# Review of minibinder variants against an HNH nuclease domain-containing protein

The target was an HNH nuclease domain-containing protein from Twortvirinae, possibly a single domain of it.

Target sequence: MVENKINEIWKPIKKEYFNKYNFYVSNLGRVKINDRLSKVHQDRDGYLTVRVNNKKHMVHRLVYEYFGNDFIKSNHVHHIDGNKQNNCIDNLECISPSEHNKRHHKDNTFNRYNRGYALTEDERKAIASKYKPRKYTQPMLAKEYNISEITVRRIIKKYKKD

Starting binder sequence: SEEEDRPMDPEDMAELENELGSLLDRIAPHLPEENHEEFMEEVMELANPRQLRRIARAIREGPESLEELEERINRIFDEEQ

In silico complex, binder last:
Amino acid sequence: MVENKINEIWKPIKKEYFNKYNFYVSNLGRVKINDRLSKVHQDRDGYLTVRVNNKKHMVHRLVYEYFGNDFIKSNHVHHIDGNKQNNCIDNLECISPSEHNKRHHKDNTFNRYNRGYALTEDERKAIASKYKPRKYTQPMLAKEYNISEITVRRIIKKYKKD
Amino acid sequence: SEEEDRPMDPEDMAELENELGSLLDRIAPHLPEENHEEFMEEVMELANPRQLRRIARAIREGPESLEELEERINRIFDEEQ
Repeated sequence: MVENKINEIWKPIKKEYFNKYNFYVSNLGRVKINDRLSKVHQDRDGYLTVRVNNKKHMVHRLVYEYFGNDFIKSNHVHHIDGNKQNNCIDNLECISPSEHNKRHHKDNTFNRYNRGYALTEDERKAIASKYKPRKYTQPMLAKEYNISEITVRRIIKKYKKD
Repeated sequence: SEEEDRPMDPEDMAELENELGSLLDRIAPHLPEENHEEFMEEVMELANPRQLRRIARAIREGPESLEELEERINRIFDEEQ
């Protein structure tokens, strides 16, 4: 039997897949089927997970989806206090991948290292094949592809056969 | 016994799915999530209530590999034909 905690609200989980069992999620980070609490499991990164109708869900994203105001599927759901086991809605916020990166690193307006990530595999191979000492130099390639010389050096090193 | 032949209630079925999935995540982390889902659906659909209860016990014993888990499950299916 599940006893409600103070100010706990439950909402039914409704998903696009077949719903063979009636699951509920609470604003305090609990999941239940009918009147029985579901066990949550910790994944390798410390996040709590649970399976709802055979589909694996991260508890914090599930809580934010049903109790948050601005849930966007492509955004990250972040633990405000850093405790991945604290899935109360008041400890959760939904942020873009770009905003998430800013919180981990200082904001650089040029952001040149991330530019190299945007290159296609074909572009990276082209950079490595074009490079010729004294003829087609690393500064020339950096300017051509609008990336840093450090990124060019990493690409050349990665695609060097020897 | 007659108690093992009774249909499992939805809560016990959901708990079994959750525990089996967690076990697969630990012993077969290299397989795609879709493979885990297909394996769980197959087991849950084909097993009768007696077999499901025996599978639940096998999961709690903590098989350390997918091969060991599959062997235990196959034995359960074979013994109750």

All structures and binding effects described here were inferred by computation, not observed in experiments.

## E11A/D12E

In the starting binder, which served as the first reference, Glu11 lay against target Ile33, Asn34 and Arg36 and hydrogen-bonded to Asn34. Binder Asp12 formed a salt bridge with that same arginine. The E11A/D12E mutant was predicted to be a far weaker hit than the reference. No reliable binding mode emerged. Trimming one acid and lengthening its neighbor may have spoiled the fit around target Arg36.

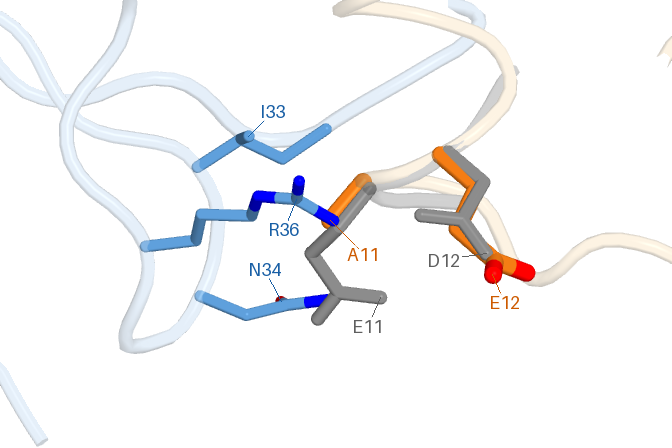
E11A/D12E near target Ile33, Asn34 and Arg36, with old side chains in gray, new ones in orange and target residues in blue. Throughout, dashed lines are the polar contacts of just the one model drawn; some don't hold up in repeat predictions, and the text doesn't count them.

## D12Q/E33V

This mutant neutralized binder Asp12, the partner of target Arg36, and binder Glu33, which paired with target Arg51 and Lys56. Next to the reference, it was predicted to bind far worse. Its placement was uncertain, plausibly because neither glutamine nor valine can form a salt bridge.

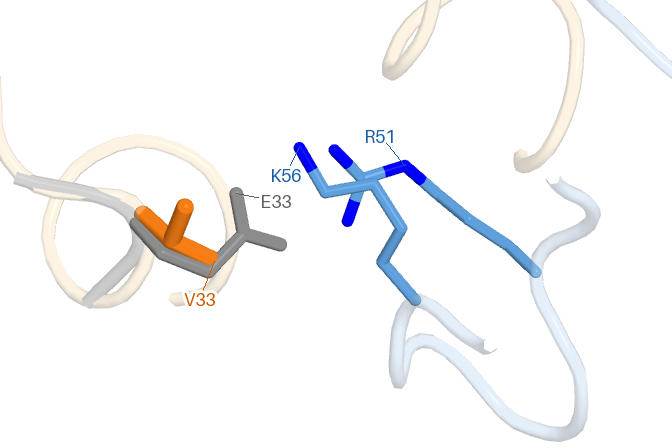
E33V overlaid on the earlier design's pose, with target Arg51 and Lys56.

## A14Q/N18S

On the binder's first helix, Ala14 nestled against target Tyr21, Phe23 and Ile33, while binder Asn18 hydrogen-bonded to the target backbone at Lys39 and Arg51. When A14Q/N18S was assessed, it was modelled as binding much less strongly than the reference. The complex was poorly defined. Glutamine may have crowded the hydrophobic patch, or serine may have been too short to reach the backbone.

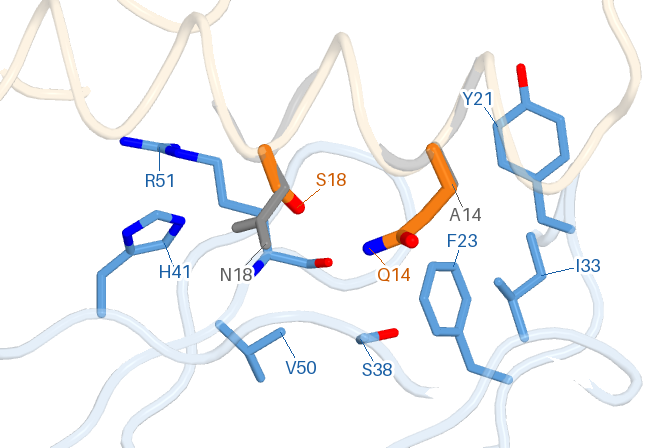
A14Q/N18S on the earlier pose, among target Tyr21, Phe23, Ile33 and Arg51.

## D12Q/M40Y

Here the binder gave up Asp12, which paired with target Arg36, and second-helix Met40, which rested on target Arg51 and Asn54. Computed against the reference, the outcome was strongly negative for binding. No dependable pose resulted. D12Q had now appeared twice in heavy losses, but the rigid tyrosine ring could equally have been responsible.

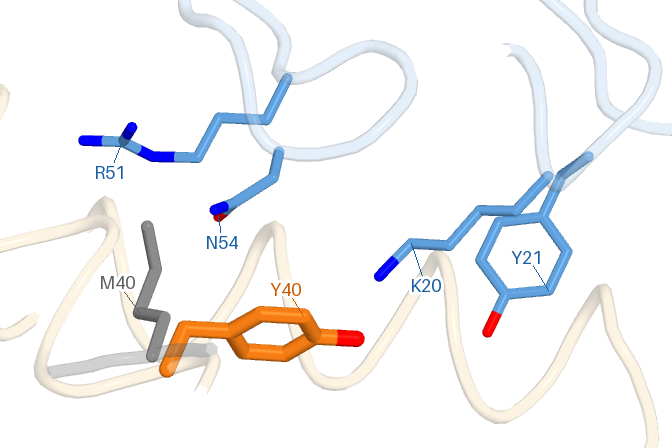
M40Y on the earlier pose, with target Lys20, Tyr21, Arg51 and Asn54.

## D9S/S22A

Binder Asp9, in a loop, only grazed target Arg36, whereas Ser22 on the binder's first helix touched and hydrogen-bonded to target His41. The binder with D9S/S22A was a stronger predicted hit and became the reference.

Binder Ser9 stayed marginal, and Ala22 still lay against target His41 without the hydrogen bond. Binder Met40 lost contact with target Asn54. The contacts did not explain the gain. Alanine's preference for helices may have steadied the first helix, although neither change was tested alone.

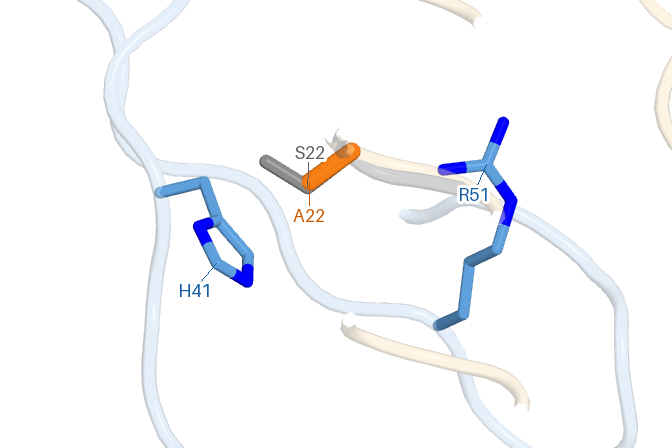
S22A beside target His41 and Arg51, with the old binder overlaid on the new pose.

## D25L/I73W

Binder Asp25 had formed salt bridges with target Arg51 and Lys56, and Ile73 on the binder's fourth helix had brushed target Ile150. Relative to the reference, D25L/I73W was expected to bind much worse. The mutant could not be placed with confidence. Leucine put a nonpolar group where an acid had met positive charges, a likely cost, and tryptophan's bulk may have added to it.

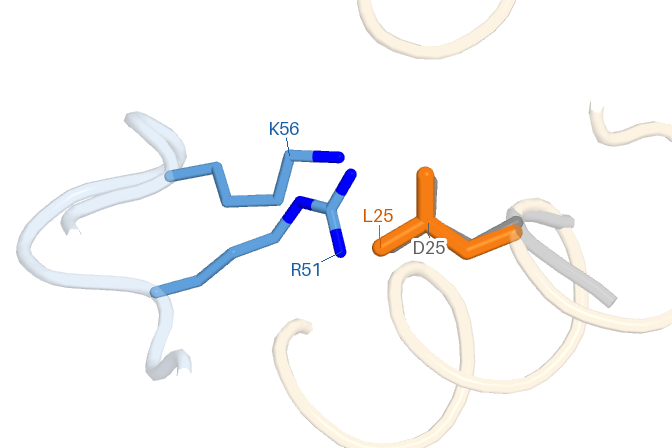
D25L on the earlier pose, facing target Arg51 and Lys56.

## E71R/F77L

Both changes fell on the binder's fourth helix, where Glu71 had no lasting target contact and Phe77 only skimmed target Arg153. The mutant was predicted to bind far less strongly than the reference. It gave no convincing complex, a loss that such faint contacts did not account for.

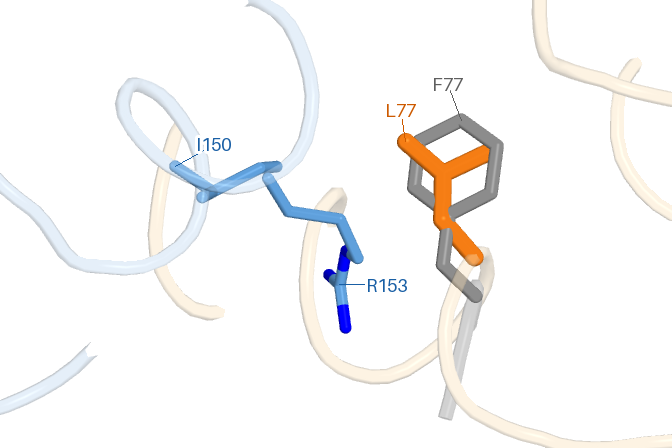
F77L on the earlier pose, near target Ile150 and Arg153.

## N18Q/E70W

Binder Asn18 held the target backbone at Lys39 and Arg51, while binder Glu70 lightly touched target Ser148 and Ile150. The computed effect of N18Q/E70W on binding was sharply negative against the reference. The pose was unresolved. Backbone hydrogen bonds demand precise spacing, so glutamine may have been too long where serine was too short, though both came with another change.

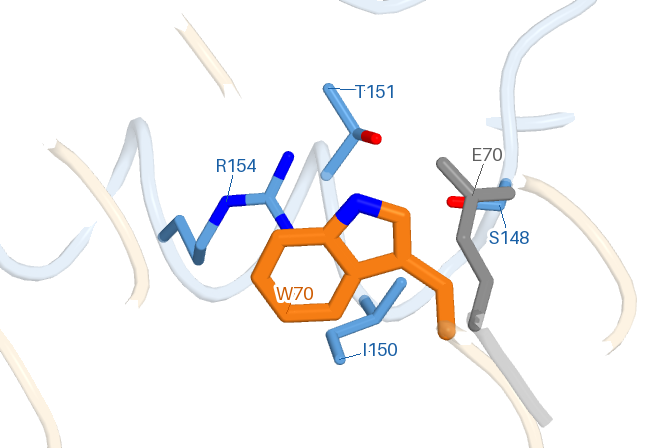
E70W on the earlier pose, with target Ser148, Ile150, Thr151 and Arg154.

## E17Q/L31A

Binder Glu17 formed a salt bridge with target Lys20, and Leu31, in a binder loop, just reached target Asn111. With E17Q/L31A, the binder was a much weaker predicted hit than the reference.

The new Gln17 leaned on target Asn54, and the new Ala31 grazed target Gly116. Elsewhere, binder Asp78 came close to target Glu149. Losing an attractive charge pair while gaining a repulsive one probably contributed.

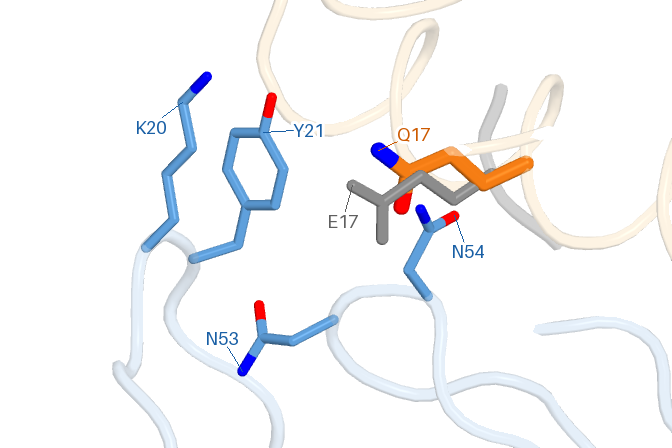
E17Q with target Lys20, Tyr21, Asn53 and Asn54.

## M40I/E71R

In the reference, binder Met40 touched only target Arg51, and binder Glu71 had no steady partner on the target. Next to that design, M40I/E71R was predicted to bind better, and it became the reference, retaining D9S/S22A.

Binder Ile40 lay against both target Arg51 and Asn54, while binder Arg71 remained unengaged. The branched isoleucine may have fitted that surface better than flexible methionine, though an indirect contribution from E71R could not be excluded. The result also made F77L the likelier cause of the E71R/F77L loss.

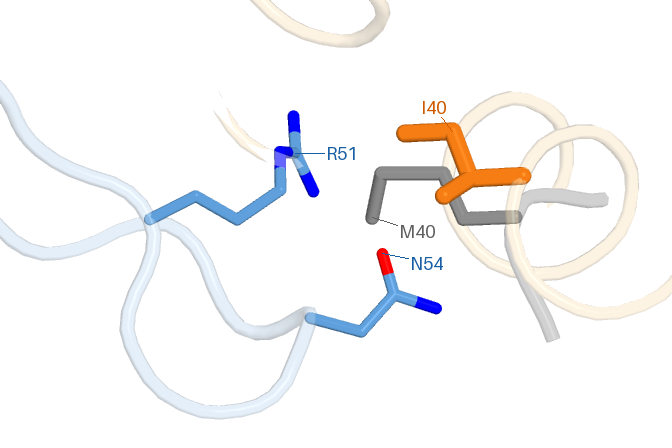
M40I beside target Arg51 and Asn54.

## E33D/Q81L

This mutant shortened binder Glu33, which bridged to target Arg51 and Lys56, and replaced the binder's terminal Gln81, which made no stable contact. On assessment, its modelled binding fell far below that of the reference. No trustworthy pose was found. Since aspartate keeps the charge, reach may also have mattered at position 33.

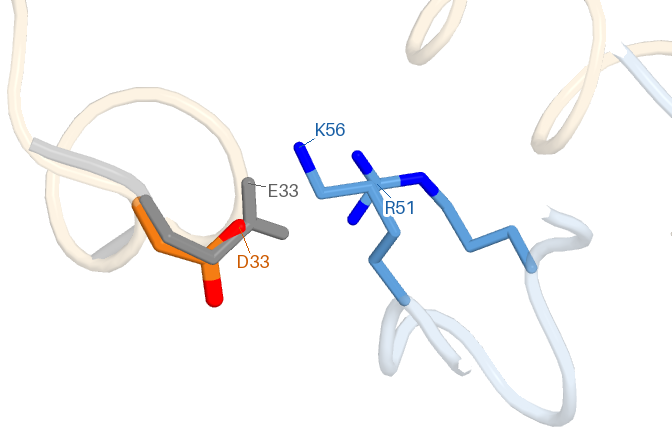
E33D on the earlier pose, with target Arg51 and Lys56.

## A14F/E37D

Binder Ala14 sat against target Tyr21, Phe23 and Ile33. Binder Glu37 had a salt bridge with target Lys55 and a backbone hydrogen bond with target Asn54. Computed against the reference, A14F/E37D was heavily unfavorable for binding. The binder had no clear placement. As with glutamine, phenylalanine may have been too large for position 14, and the shorter acid may have missed its lysine.

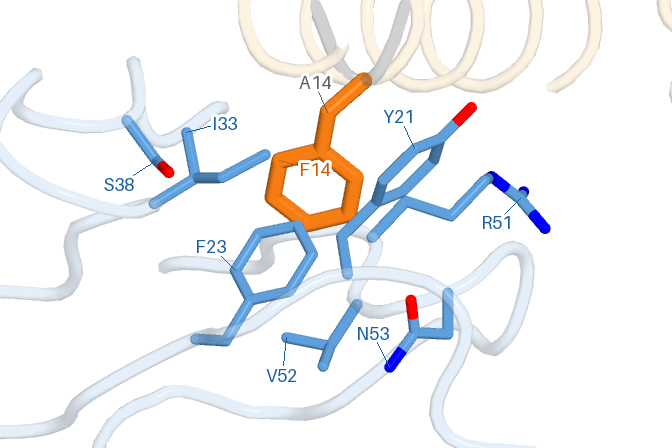
A14F on the earlier pose, among target Tyr21, Phe23, Ile33 and Val52.

## N35F/L66A

Asn35 on the binder's second helix rested on target Tyr117, while Leu66 on its fourth helix had no regular target contact. The N35F/L66A binder was predicted to be a hit comparable to the reference, which was kept. Neither new side chain engaged the target steadily, suggesting that the tyrosine contact was dispensable.

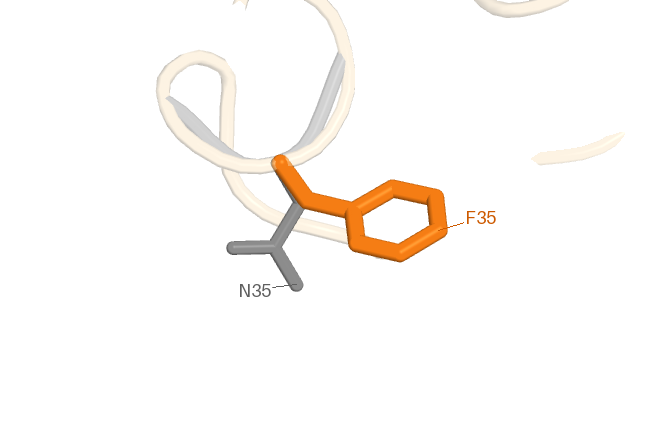
N35F, with the old binder overlaid on the new pose.

## V43L/L66A

Neither Val43, on the binder's second helix, nor binder Leu66 touched the target consistently. Beside the reference, V43L/L66A was expected to bind worse. The replacements made no steady contact either, so the interface offered no explanation. Because L66A had been tolerated alongside N35F, V43L was the likelier cause, perhaps through the binder's internal packing.

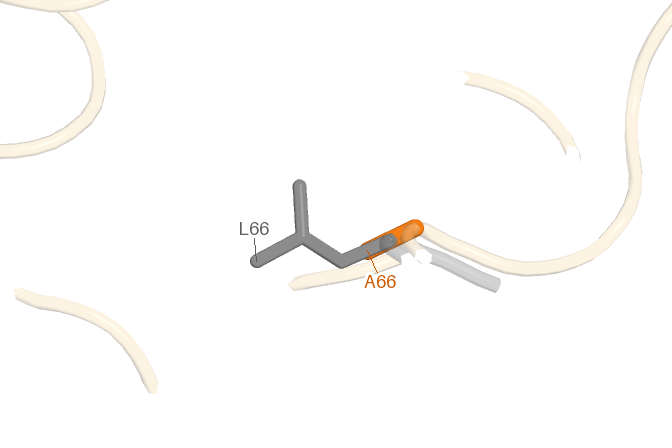
A close view of L66A in the binder.

## I40E/L46I

Binder Ile40 lay on target Arg51 and Asn54, whereas Leu46, further along the same binder helix, had no persistent contact. The I40E/L46I mutant was modelled as binding much less strongly than the reference. Its complex was uncertain. Despite the nearby arginine, position 40 may have needed nonpolar packing more than a charge, although L46I could also have disturbed the helix.

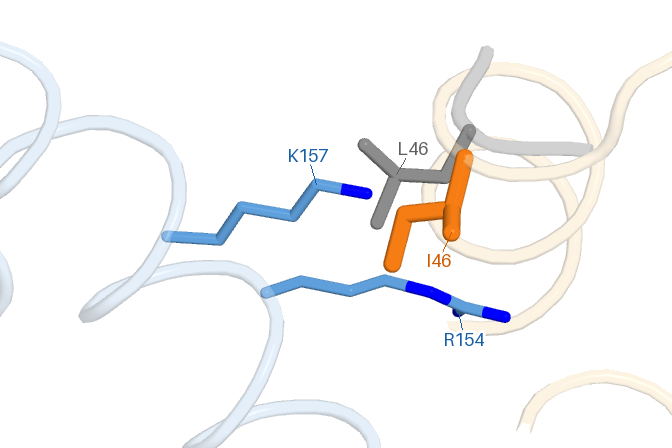
L46I on the earlier pose, with target Arg154 and Lys157.

## E17R/E33R

In this reference, binder Glu17 hydrogen-bonded to the backbone of target Asn54, and binder Glu33 still paired with target Arg51 and Lys56. Reversing both charges gave a strongly negative computed outcome for binding. No credible arrangement emerged, consistent with repulsion between the new arginines and a basic target surface.

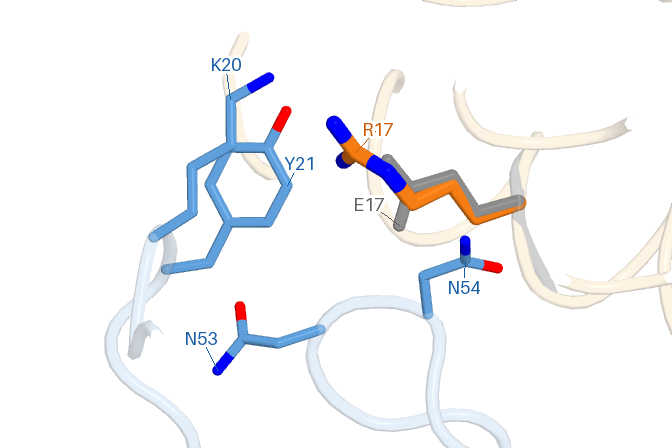
E17R on the earlier pose, with target Lys20, Tyr21, Asn53 and Asn54.

## P32A/I73L

Pro32, in the loop before the binder's second helix, pressed against target Arg115 and Gly116, and binder Ile73 now rested on target Ile150. The binder with P32A/I73L was a far weaker predicted hit than the reference.

Neither replacement held a steady contact, the pose shifted, and binder Glu11 came away from target Ile33. Proline's rigidity, isoleucine's shape or both may have helped align the binder.

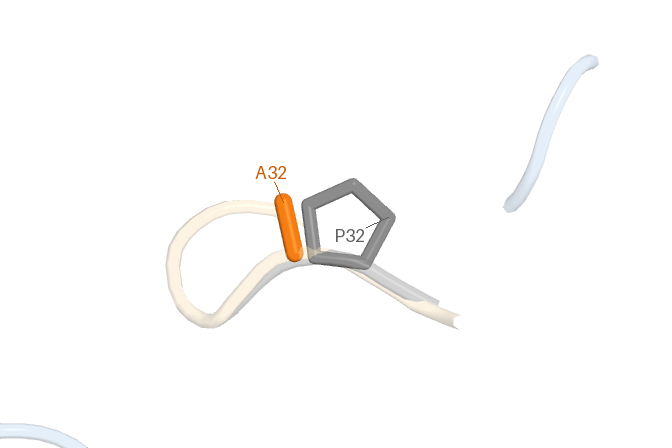
P32A, with the old binder superimposed on the new pose.

## E17L/E33Q

These changes replaced binder Glu17, hydrogen-bonded to the target backbone at Asn54, and binder Glu33, paired with target Arg51 and Lys56. Next to the reference, the mutant was predicted to bind far worse. It could not be positioned reliably. Glutamine keeps glutamate's length without its charge, and leucine's side chain cannot hydrogen-bond, so either change could have been responsible.

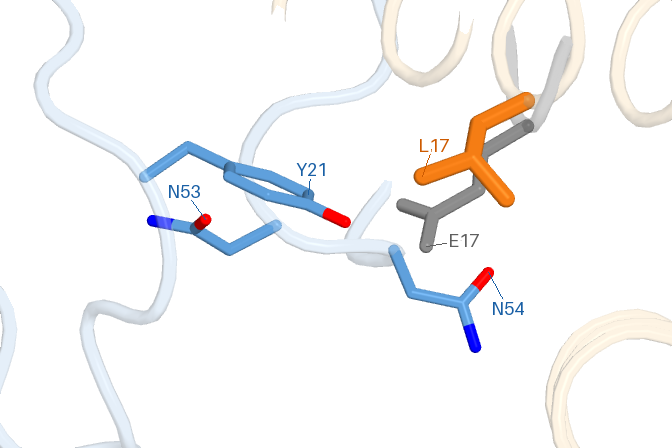
E17L overlaid on the earlier design's pose, with target Tyr21, Asn53 and Asn54.

## What the predictions favored

The best design carried D9S/S22A/M40I/E71R. It was predicted to bind far better than the start, with a confidently modelled interface.

Final binder sequence: SEEEDRPMSPEDMAELENELGALLDRIAPHLPEENHEEFIEEVMELANPRQLRRIARAIREGPESLEELERRINRIFDEEQ

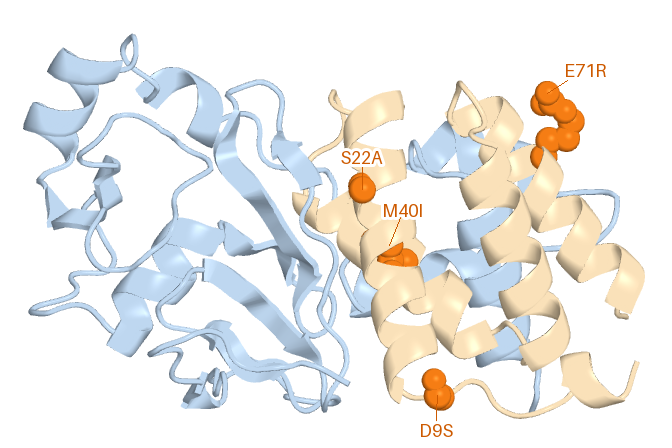
The whole final complex, with the target in pale blue, the binder in pale orange and side chains that differ from the start as orange spheres.

The predictions favored an acidic binder face against the target's basic residues. Binder Asp12 and Glu15 paired with target Arg36, with binder Glu11 packed alongside. Binder Asp25, Glu33 and Glu37 served the cluster of target Arg51, Lys55 and Lys56, while binder Glu42 and Asp78 met target Arg154 and Arg153, respectively. Position 33 appeared to need both charge and length, since every mutant carrying valine, aspartate, arginine or glutamine there fared far worse.

Among these charges, the models preferred compact side chains on the binder: alanine at 14 against target Tyr21, Phe23 and Ile33, alanine at 22 against target His41, and isoleucine at 40 against target Arg51 and Asn54. They also favored keeping binder Glu17 and Asn18 for hydrogen bonds to the target backbone, and binder Pro32 and Ile73 for packing.

Because changes always came in pairs, these preferences for single positions remain inferences. With that limit, the predictions argued against neutralizing, reversing or resizing the interface acids, enlarging binder Ala14, replacing binder Asn18, or putting an aromatic or acidic side chain at position 40.